Side-chain edits in a nanobody directed at a Flavobacteriales HMA domain-containing protein

The target was an HMA domain-containing protein from Flavobacteriales, or possibly one domain of it: MLFSVLTVQSVIGQETSTTITQEEKEELVNATFTVYGNCGMCKKRIEKAALSVDGVKEANWDVETKVLSVKFSDITFGENNYSINTVSEKIAAVGHDTQFNKASKDDYNALPGCCQYDRPENKTEEHNHNHKH

The starting binder was a nanobody of 113 residues: DVQLVESGGGLVQPGGSLRLSCAASESIFGVNYMAWYRQGPGEQRELVAVIRSSGTTRYADSVKGRFTISRDNAKNMVYLLMSNLRPEDTAVYYCNRQFFGPWGQGTQVTVSS

In silico complex, binder last:
């Protein structure tokens, strides 16, 4: 029947051009959060840790404001169930407290001395002690 | 902190339908991505559906064609209409801003005869 053939042919352009173009174009998500550190070596370490998360495309930590800005792929983060906490955990794992996660004592103490920022009210006893399992 | 409260879960037979609701404590008008996740027994939490502020939606392959996410920015509500439910859809369902924690209590959906 002519209708069946026409239906298949007319859907081809709709499906391939519109849907594939939308799904192939990632959208970059912008997010900011506080990361604690002192210096240019902290900046490189923090940014490298953020960029190590698959889908993070840009990371810029401002030493004066302590604000990390990241841009990441919505597709990659969605497919992996990643979140801002995923990025924050990587940064804490290299010794830098964030507004969401605290570095362990061992990871903080492994920082070079010039990178050992002051940890006022964020001493990590509560991170180790009160974290529920 | 935006608080999100999920509701609408329950016990339903295979093939049945449920509509989940997510009430936000603050405006979601400027929130680009709202999502539903689920976590089954002993499983990791997985993304189920996403809706952008533009209205564009995405779905996990396992629910595509059966679930519909929607949002009402004026009421600060996000919805998940679930149809043709299967036993494997049994999980705690969570609403969240995609990519941002923390998680609420969720709402239990149990699909069983």
């Amino acid at each position: 029947m002519l209708f069946s053939v026409l239906t298949v042919q007319s859907v081809i352009g709709q499906e391939t051009s519109t849907t594939i173009t939308q799904e192939e174009k990632e959208e970059l998500v912008n997010a900011t959060f506080t990361v604690y550190g002192n210096c240019g070596m902290c900046k490189k370490r923090i940014e490298k840790a953020a960029l190590s998360v698959d889908g993070v495309k840009e990371a810029n930590w401002d030493v004066e404001t302590k604000v990390l800005s990241v841009k990441f792929s919505d597709i990659t983060f969605g497919e992996n169930n990643y979140s801002i906490n995923t990025v924050s955990e990587k940064i804490a794992a290299v010794g830098h407290d964030t507004q969401f996660n605290k570095a362990s004592k061992d990871d903080y103490n492994a920082l070079p001395g010039c990178c050992q920022y002051d940890r006022p009210e964020n001493k990590t006893e509560e991170h180790n002690h009160n974290h529920k399992h | 902190d935006v608080q999100l409260v999920e509701s609408g879960g329950g016990l339903v037979q295979p093939g049945g339908s449920l509509r989940l609701s997510c009430a936000a404590s603050e405006s979601i008008f400027g929130v680009n991505y709202m999502a539903w996740y689920r976590q089954g027994p002993g499983e990791q939490r997985e993304l189920v559906a996403v809706i952008r502020s533009s209205g564009t939606t995405r779905y996990a392959d396992s629910v595509k064609g059966r679930f519909t996410i929607s949002r009402d920015n004026a009421k600060n509500m996000v919805y998940l209409l679930m149809s043709n439910l299967r036993p494997e859809d049994t999980a705690v369902y969570y609403c969240n801003r995609q990519f941002f924690g923390p998680w609420g209590q969720g709402t239990q959906v149990t699909v069983s005869s």

The site on the target comprised strand residues V29, N30, A31 and F72, helical residues D74, F77, G78, I84 and N85, and loop residues K25, E27, Y82, S83 and F100. Numbering is sequential along each chain and follows no antibody scheme. All structures and outcomes described here came from computation, not from measurement.

In the starting model, binder Y33 in CDR1 hydrogen-bonded to target E27 and D74 and lay against V29 and D74, while binder R52 in CDR2 formed salt bridges with both acids. In CDR3, binder F99 sat among target V29, F72, D74 and F77 and shared a backbone hydrogen bond with I84. Binder F100, distinct from the target's F100, rested on target A31 and I84. Each variant was compared with the best design up to that point, termed the working design.

In the Y33->K/Q98->Y variant, the binder's predicted hold on the target was weaker. No reliable pose emerged. Lysine might have complemented target E27 and D74, but it lacked the ring that had covered V29, and tyrosine added bulk where binder Q98 had only grazed target G78. Either edit could have been responsible.

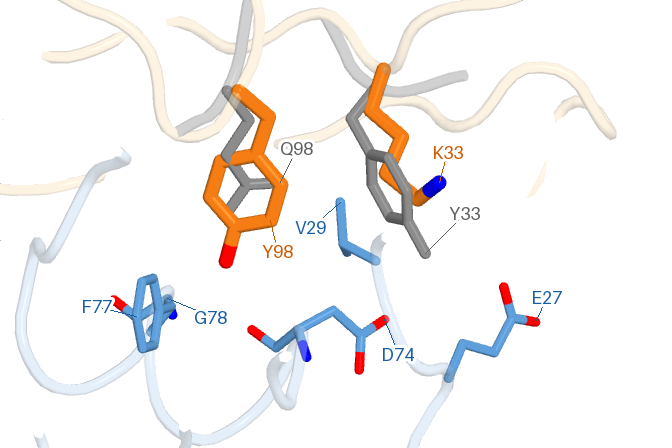
Y33->K/Q98->Y overlaid on the earlier pose, with old side chains gray, new ones orange and target E27, V29, D74, F77 and G78 blue. Throughout, dashed lines are the polar contacts of just the one model drawn; the text follows the consensus of the predictions, so the two can differ.

The consequence of Q98->H/F100->Y was that predicted binding worsened. Binder F100 had met the nonpolar target residues A31 and I84, where an added hydroxyl might have lacked a partner. The uncertain model could not separate this from the effect of histidine at the edge of the site.

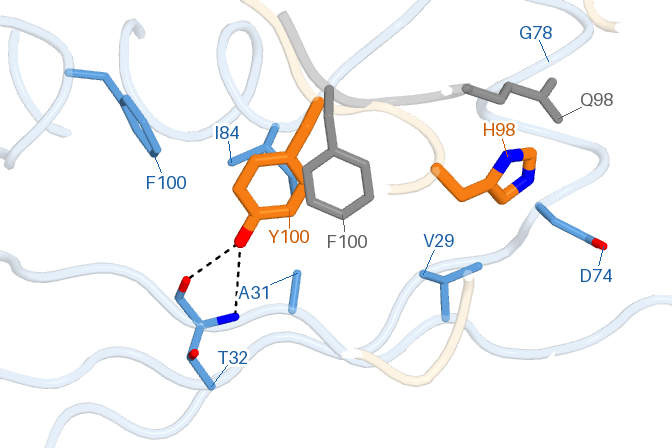
Q98->H/F100->Y with target residues including A31, G78 and I84.

For the F99->Y/F100->W variant, the computed strength of binding shrank. Both CDR3 residues stayed aromatic, yet the binder could no longer be placed with confidence. The larger, more polar side chains may have fitted poorly on the target surface formed by V29, A31, F72, F77 and I84.

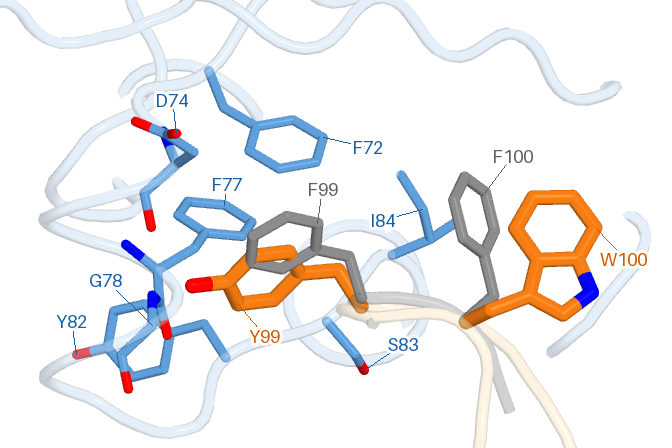
F99->Y/F100->W overlaid on the earlier pose, with target F72, D74, F77 and I84.

Examined next, R58->Q/F99->I was predicted to reduce binding. Binder R58 in CDR2 had only brushed target I75, whereas F99 had been closely surrounded. Replacing that flat ring with a branched side chain therefore seemed the likelier cause, although the new contacts could not be established.

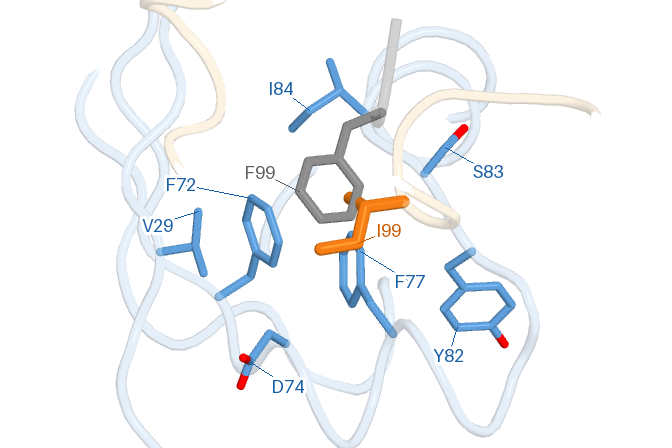
F99->I with target residues including V29, F72, F77 and I84.

For the binder carrying R58->D/F99->Y, modelled association with the target was disfavored relative to the working design. The edits reversed a peripheral charge and added a hydroxyl to the ring beside target F72 and F77. Aspartate might also have been repelled by the site's acids, but the pose was too doubtful to tell. The starting sequence remained the working design.

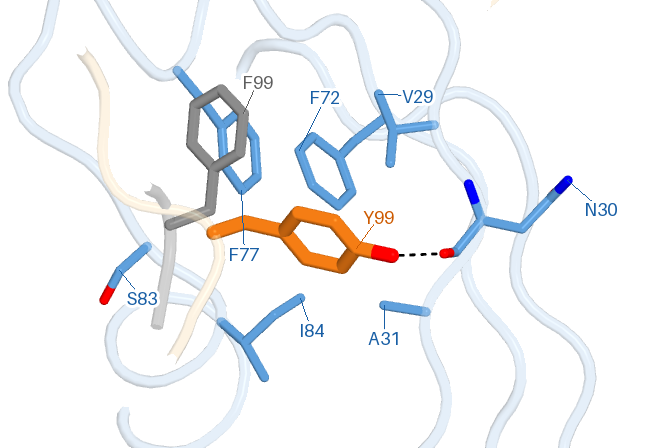
F99->Y with target residues including V29, A31, F72 and F77.

In the R58->K/G101->M variant, the binder's predicted hold on the target was stronger. Binder G101 in CDR3 had made no lasting contact, whereas methionine reached target N85. Binder K58 gave up arginine's marginal contact with target I75. The pose also shifted, bringing binder F100 against target V29. The added CDR3 packing plausibly explained the gain, though neither edit was tested alone, and both were carried forward.

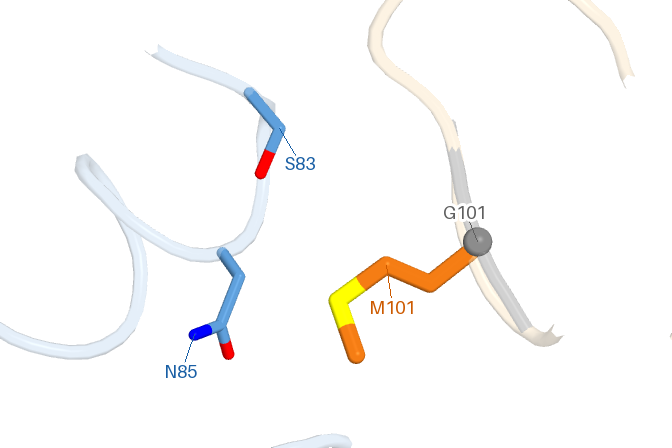
G101->M with target S83 and N85, the old binder overlaid on the new pose.

With Y33->V/F100->R, predicted binding worsened greatly. In the working design, binder Y33 had hydrogen-bonded to target E27 and leaned on E27, V29 and D74, while binder F100 had covered target V29, A31 and I84. No dependable arrangement replaced these contacts. Valine could not supply the hydrogen bond, and arginine's charge probably suited the nonpolar patch poorly.

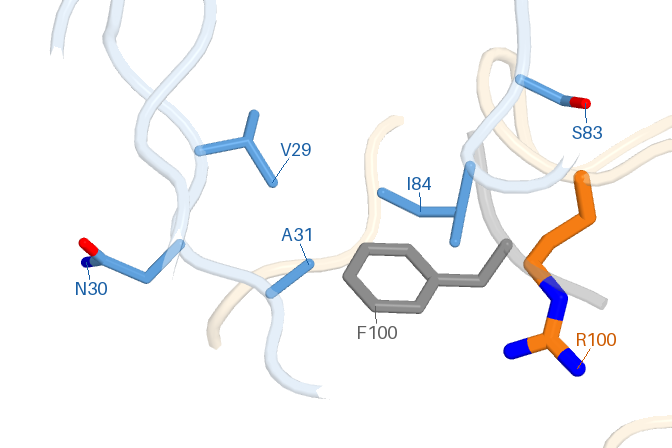
F100->R with target V29, N30, A31, S83 and I84.

For the T57->I/F99->V variant, the computed strength of binding fell sharply. Binder T57 in CDR2 had no consistent partner on the target, so suspicion fell mainly on position 99. Valine was probably too short to span target V29, F72 and F77 as phenylalanine had, although its placement remained uncertain.

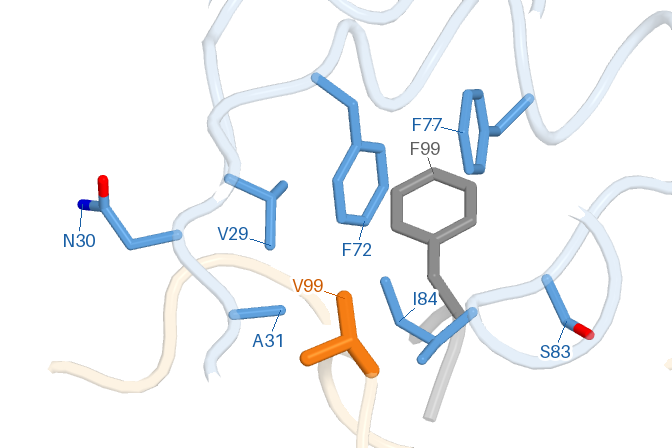
F99->V with target residues including V29, F72, F77 and I84.

The prediction for T57->S/R97->Y was a large reduction in binding. Neither binder residue had touched the target consistently, and the variant gave no trustworthy pose, so the contacts did not explain the loss. One possibility was that R97 helped to shape CDR3 from within the nanobody.

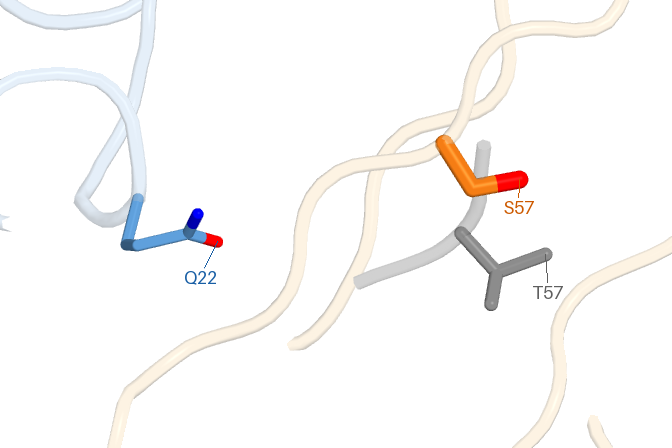
T57->S with target Q22.

For the binder carrying F99->N/F100->G, modelled association was strongly disfavored relative to the working design. The two rings had together covered target V29, A31, F72, D74, F77 and I84. A small polar amide and a glycine offered little to replace that hydrophobic surface, which probably explained why no convincing complex was found.

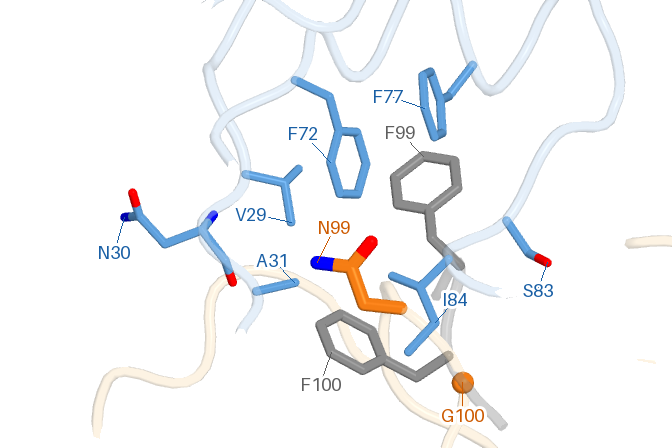
F99->N/F100->G overlaid on the earlier pose, with target V29, A31, F72, F77 and I84.

In the R52->H/F99->M variant, the binder's predicted hold was far weaker. Binder R52 had formed a salt bridge with target D74, which a mostly neutral histidine would be unlikely to keep. Methionine preserved hydrophobicity at position 99 but removed the ring beside target F72 and F77. With the pose unresolved, either loss could have mattered.

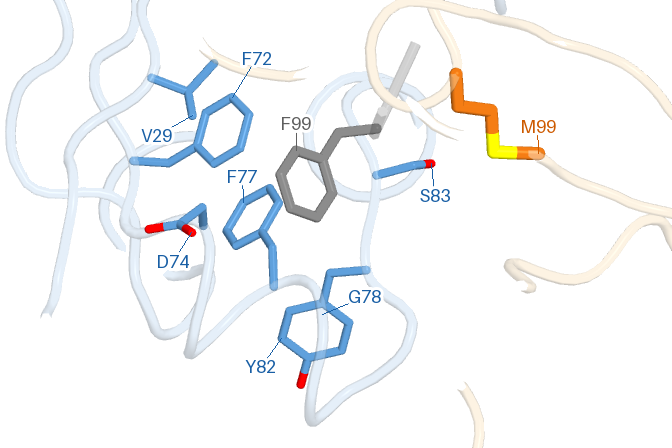
F99->M with target residues including V29, F72, D74 and F77.

The consequence of R52->K/F100->M was that predicted binding improved. The pose shifted, and binder K52 formed salt bridges with target E24 and E27 in place of arginine's bridge to D74. Binder M100 kept the contacts with target A31 and I84, though not V29. Each edit preserved the character of its position, one cationic and one nonpolar, which may have let the interface resettle. Both entered the working design.

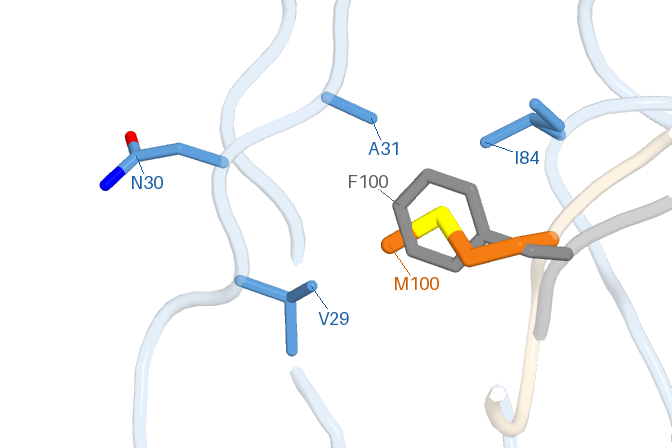
F100->M with target V29, N30, A31 and I84.

For the T56->L/F99->Y variant, the computed strength of binding shrank markedly. Binder T56 in CDR2 had made no persistent contact, while F99 had still occupied its place among target V29, F72, D74 and F77. The new geometry was unreliable, but another loss involving Y99 suggested that a hydroxyl was poorly tolerated there.

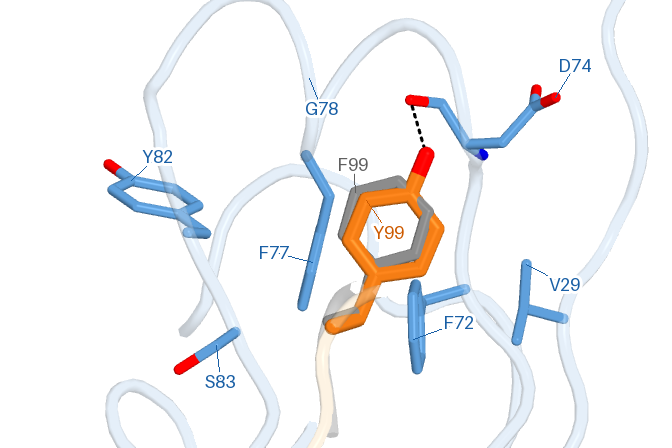
F99->Y with target residues including F72, D74, F77 and G78.

When K52->I/F99->Y was examined, it was predicted to reduce binding severely. Isoleucine removed the charge that had paired with target E24 and E27, and tyrosine again altered the central ring. No credible pose was obtained, perhaps because the polar and hydrophobic parts of the interface were disturbed together.

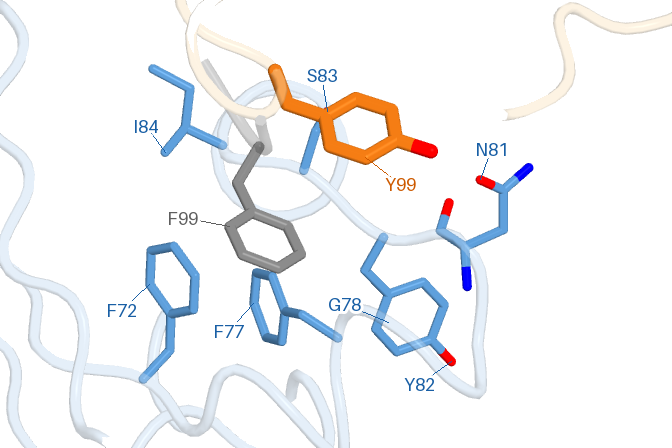
F99->Y overlaid on the earlier pose, with target F72, F77, Y82 and I84.

For the binder carrying Y33->I/M101->L, modelled association was favored over the working design. Binder I33 lay against target E27 and D74, without tyrosine's hydrogen bonds to them or its contact with V29. Binder L101 kept methionine's contacts with target N85 and F100 but not I84. Elsewhere, binder S53 gained backbone and side-chain hydrogen bonds to target E27, and binder K52 exchanged its salt bridge with E27 for a hydrogen bond to the backbone of target K25. The smaller residue at position 33 may have freed E27 to engage S53, although the edits were not separated. Both were carried forward.

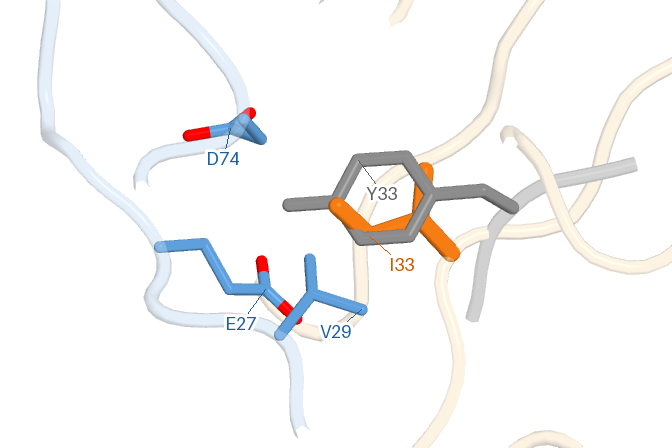
Y33->I with target E27, V29 and D74.

In the S54->E/L101->H variant, the binder's predicted hold was much weaker. Binder S54 in CDR2 had lightly touched target E27, so glutamate could have brought like charges together. Histidine also put a polar ring where leucine had met target N85 and F100. The model was too uncertain to distinguish these explanations, and neither edit was kept.

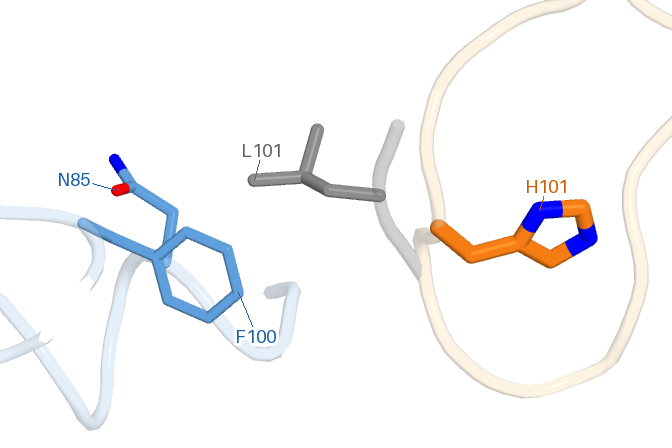
L101->H overlaid on the earlier pose, with target N85 and F100.

The best design overall carried Y33->I/R52->K/R58->K/F100->M/G101->L, had a confidently modelled interface and was predicted to bind far better than the start. Its sequence was: DVQLVESGGGLVQPGGSLRLSCAASESIFGVNIMAWYRQGPGEQRELVAVIKSSGTTKYADSVKGRFTISRDNAKNMVYLLMSNLRPEDTAVYYCNRQFMLPWGQGTQVTVSS

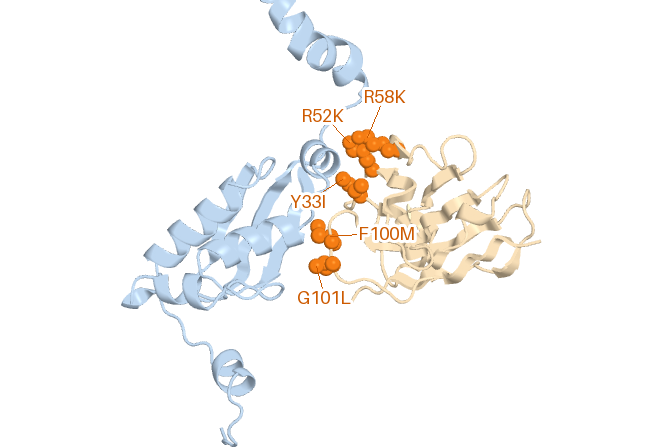
The final complex, with the target pale blue, the binder pale orange and side chains that differ from the start as orange spheres.

Taken together, the predictions favored a hydrophobic CDR3 centered on phenylalanine at binder position 99. In the final model this residue contacted target V29, F72, D74, F77 and G78 and kept its backbone hydrogen bond with I84. Every variant with tyrosine, isoleucine, valine, asparagine or methionine there fared worse, though always alongside a second edit. Binder position 100 did best with a nonpolar methionine or phenylalanine against target A31, and position 101 with leucine or methionine against target N85 and F100.

On the acidic side of the site, the predictions favored a positive charge at binder position 52, where lysine finally paired with target D74 and hydrogen-bonded to the K25 backbone. Binder S53 supplied hydrogen bonds to target E27. Binder position 33 accommodated tyrosine or isoleucine against target E27 and D74, so a hydrogen-bonding side chain was not essential there. Subject to the same caution about paired edits, the predictions argued against replacing binder F99 or R97, against lysine or valine at 33, against acids at 54 or 58, and against making positions 100 and 101 more polar or stripping 100 to glycine.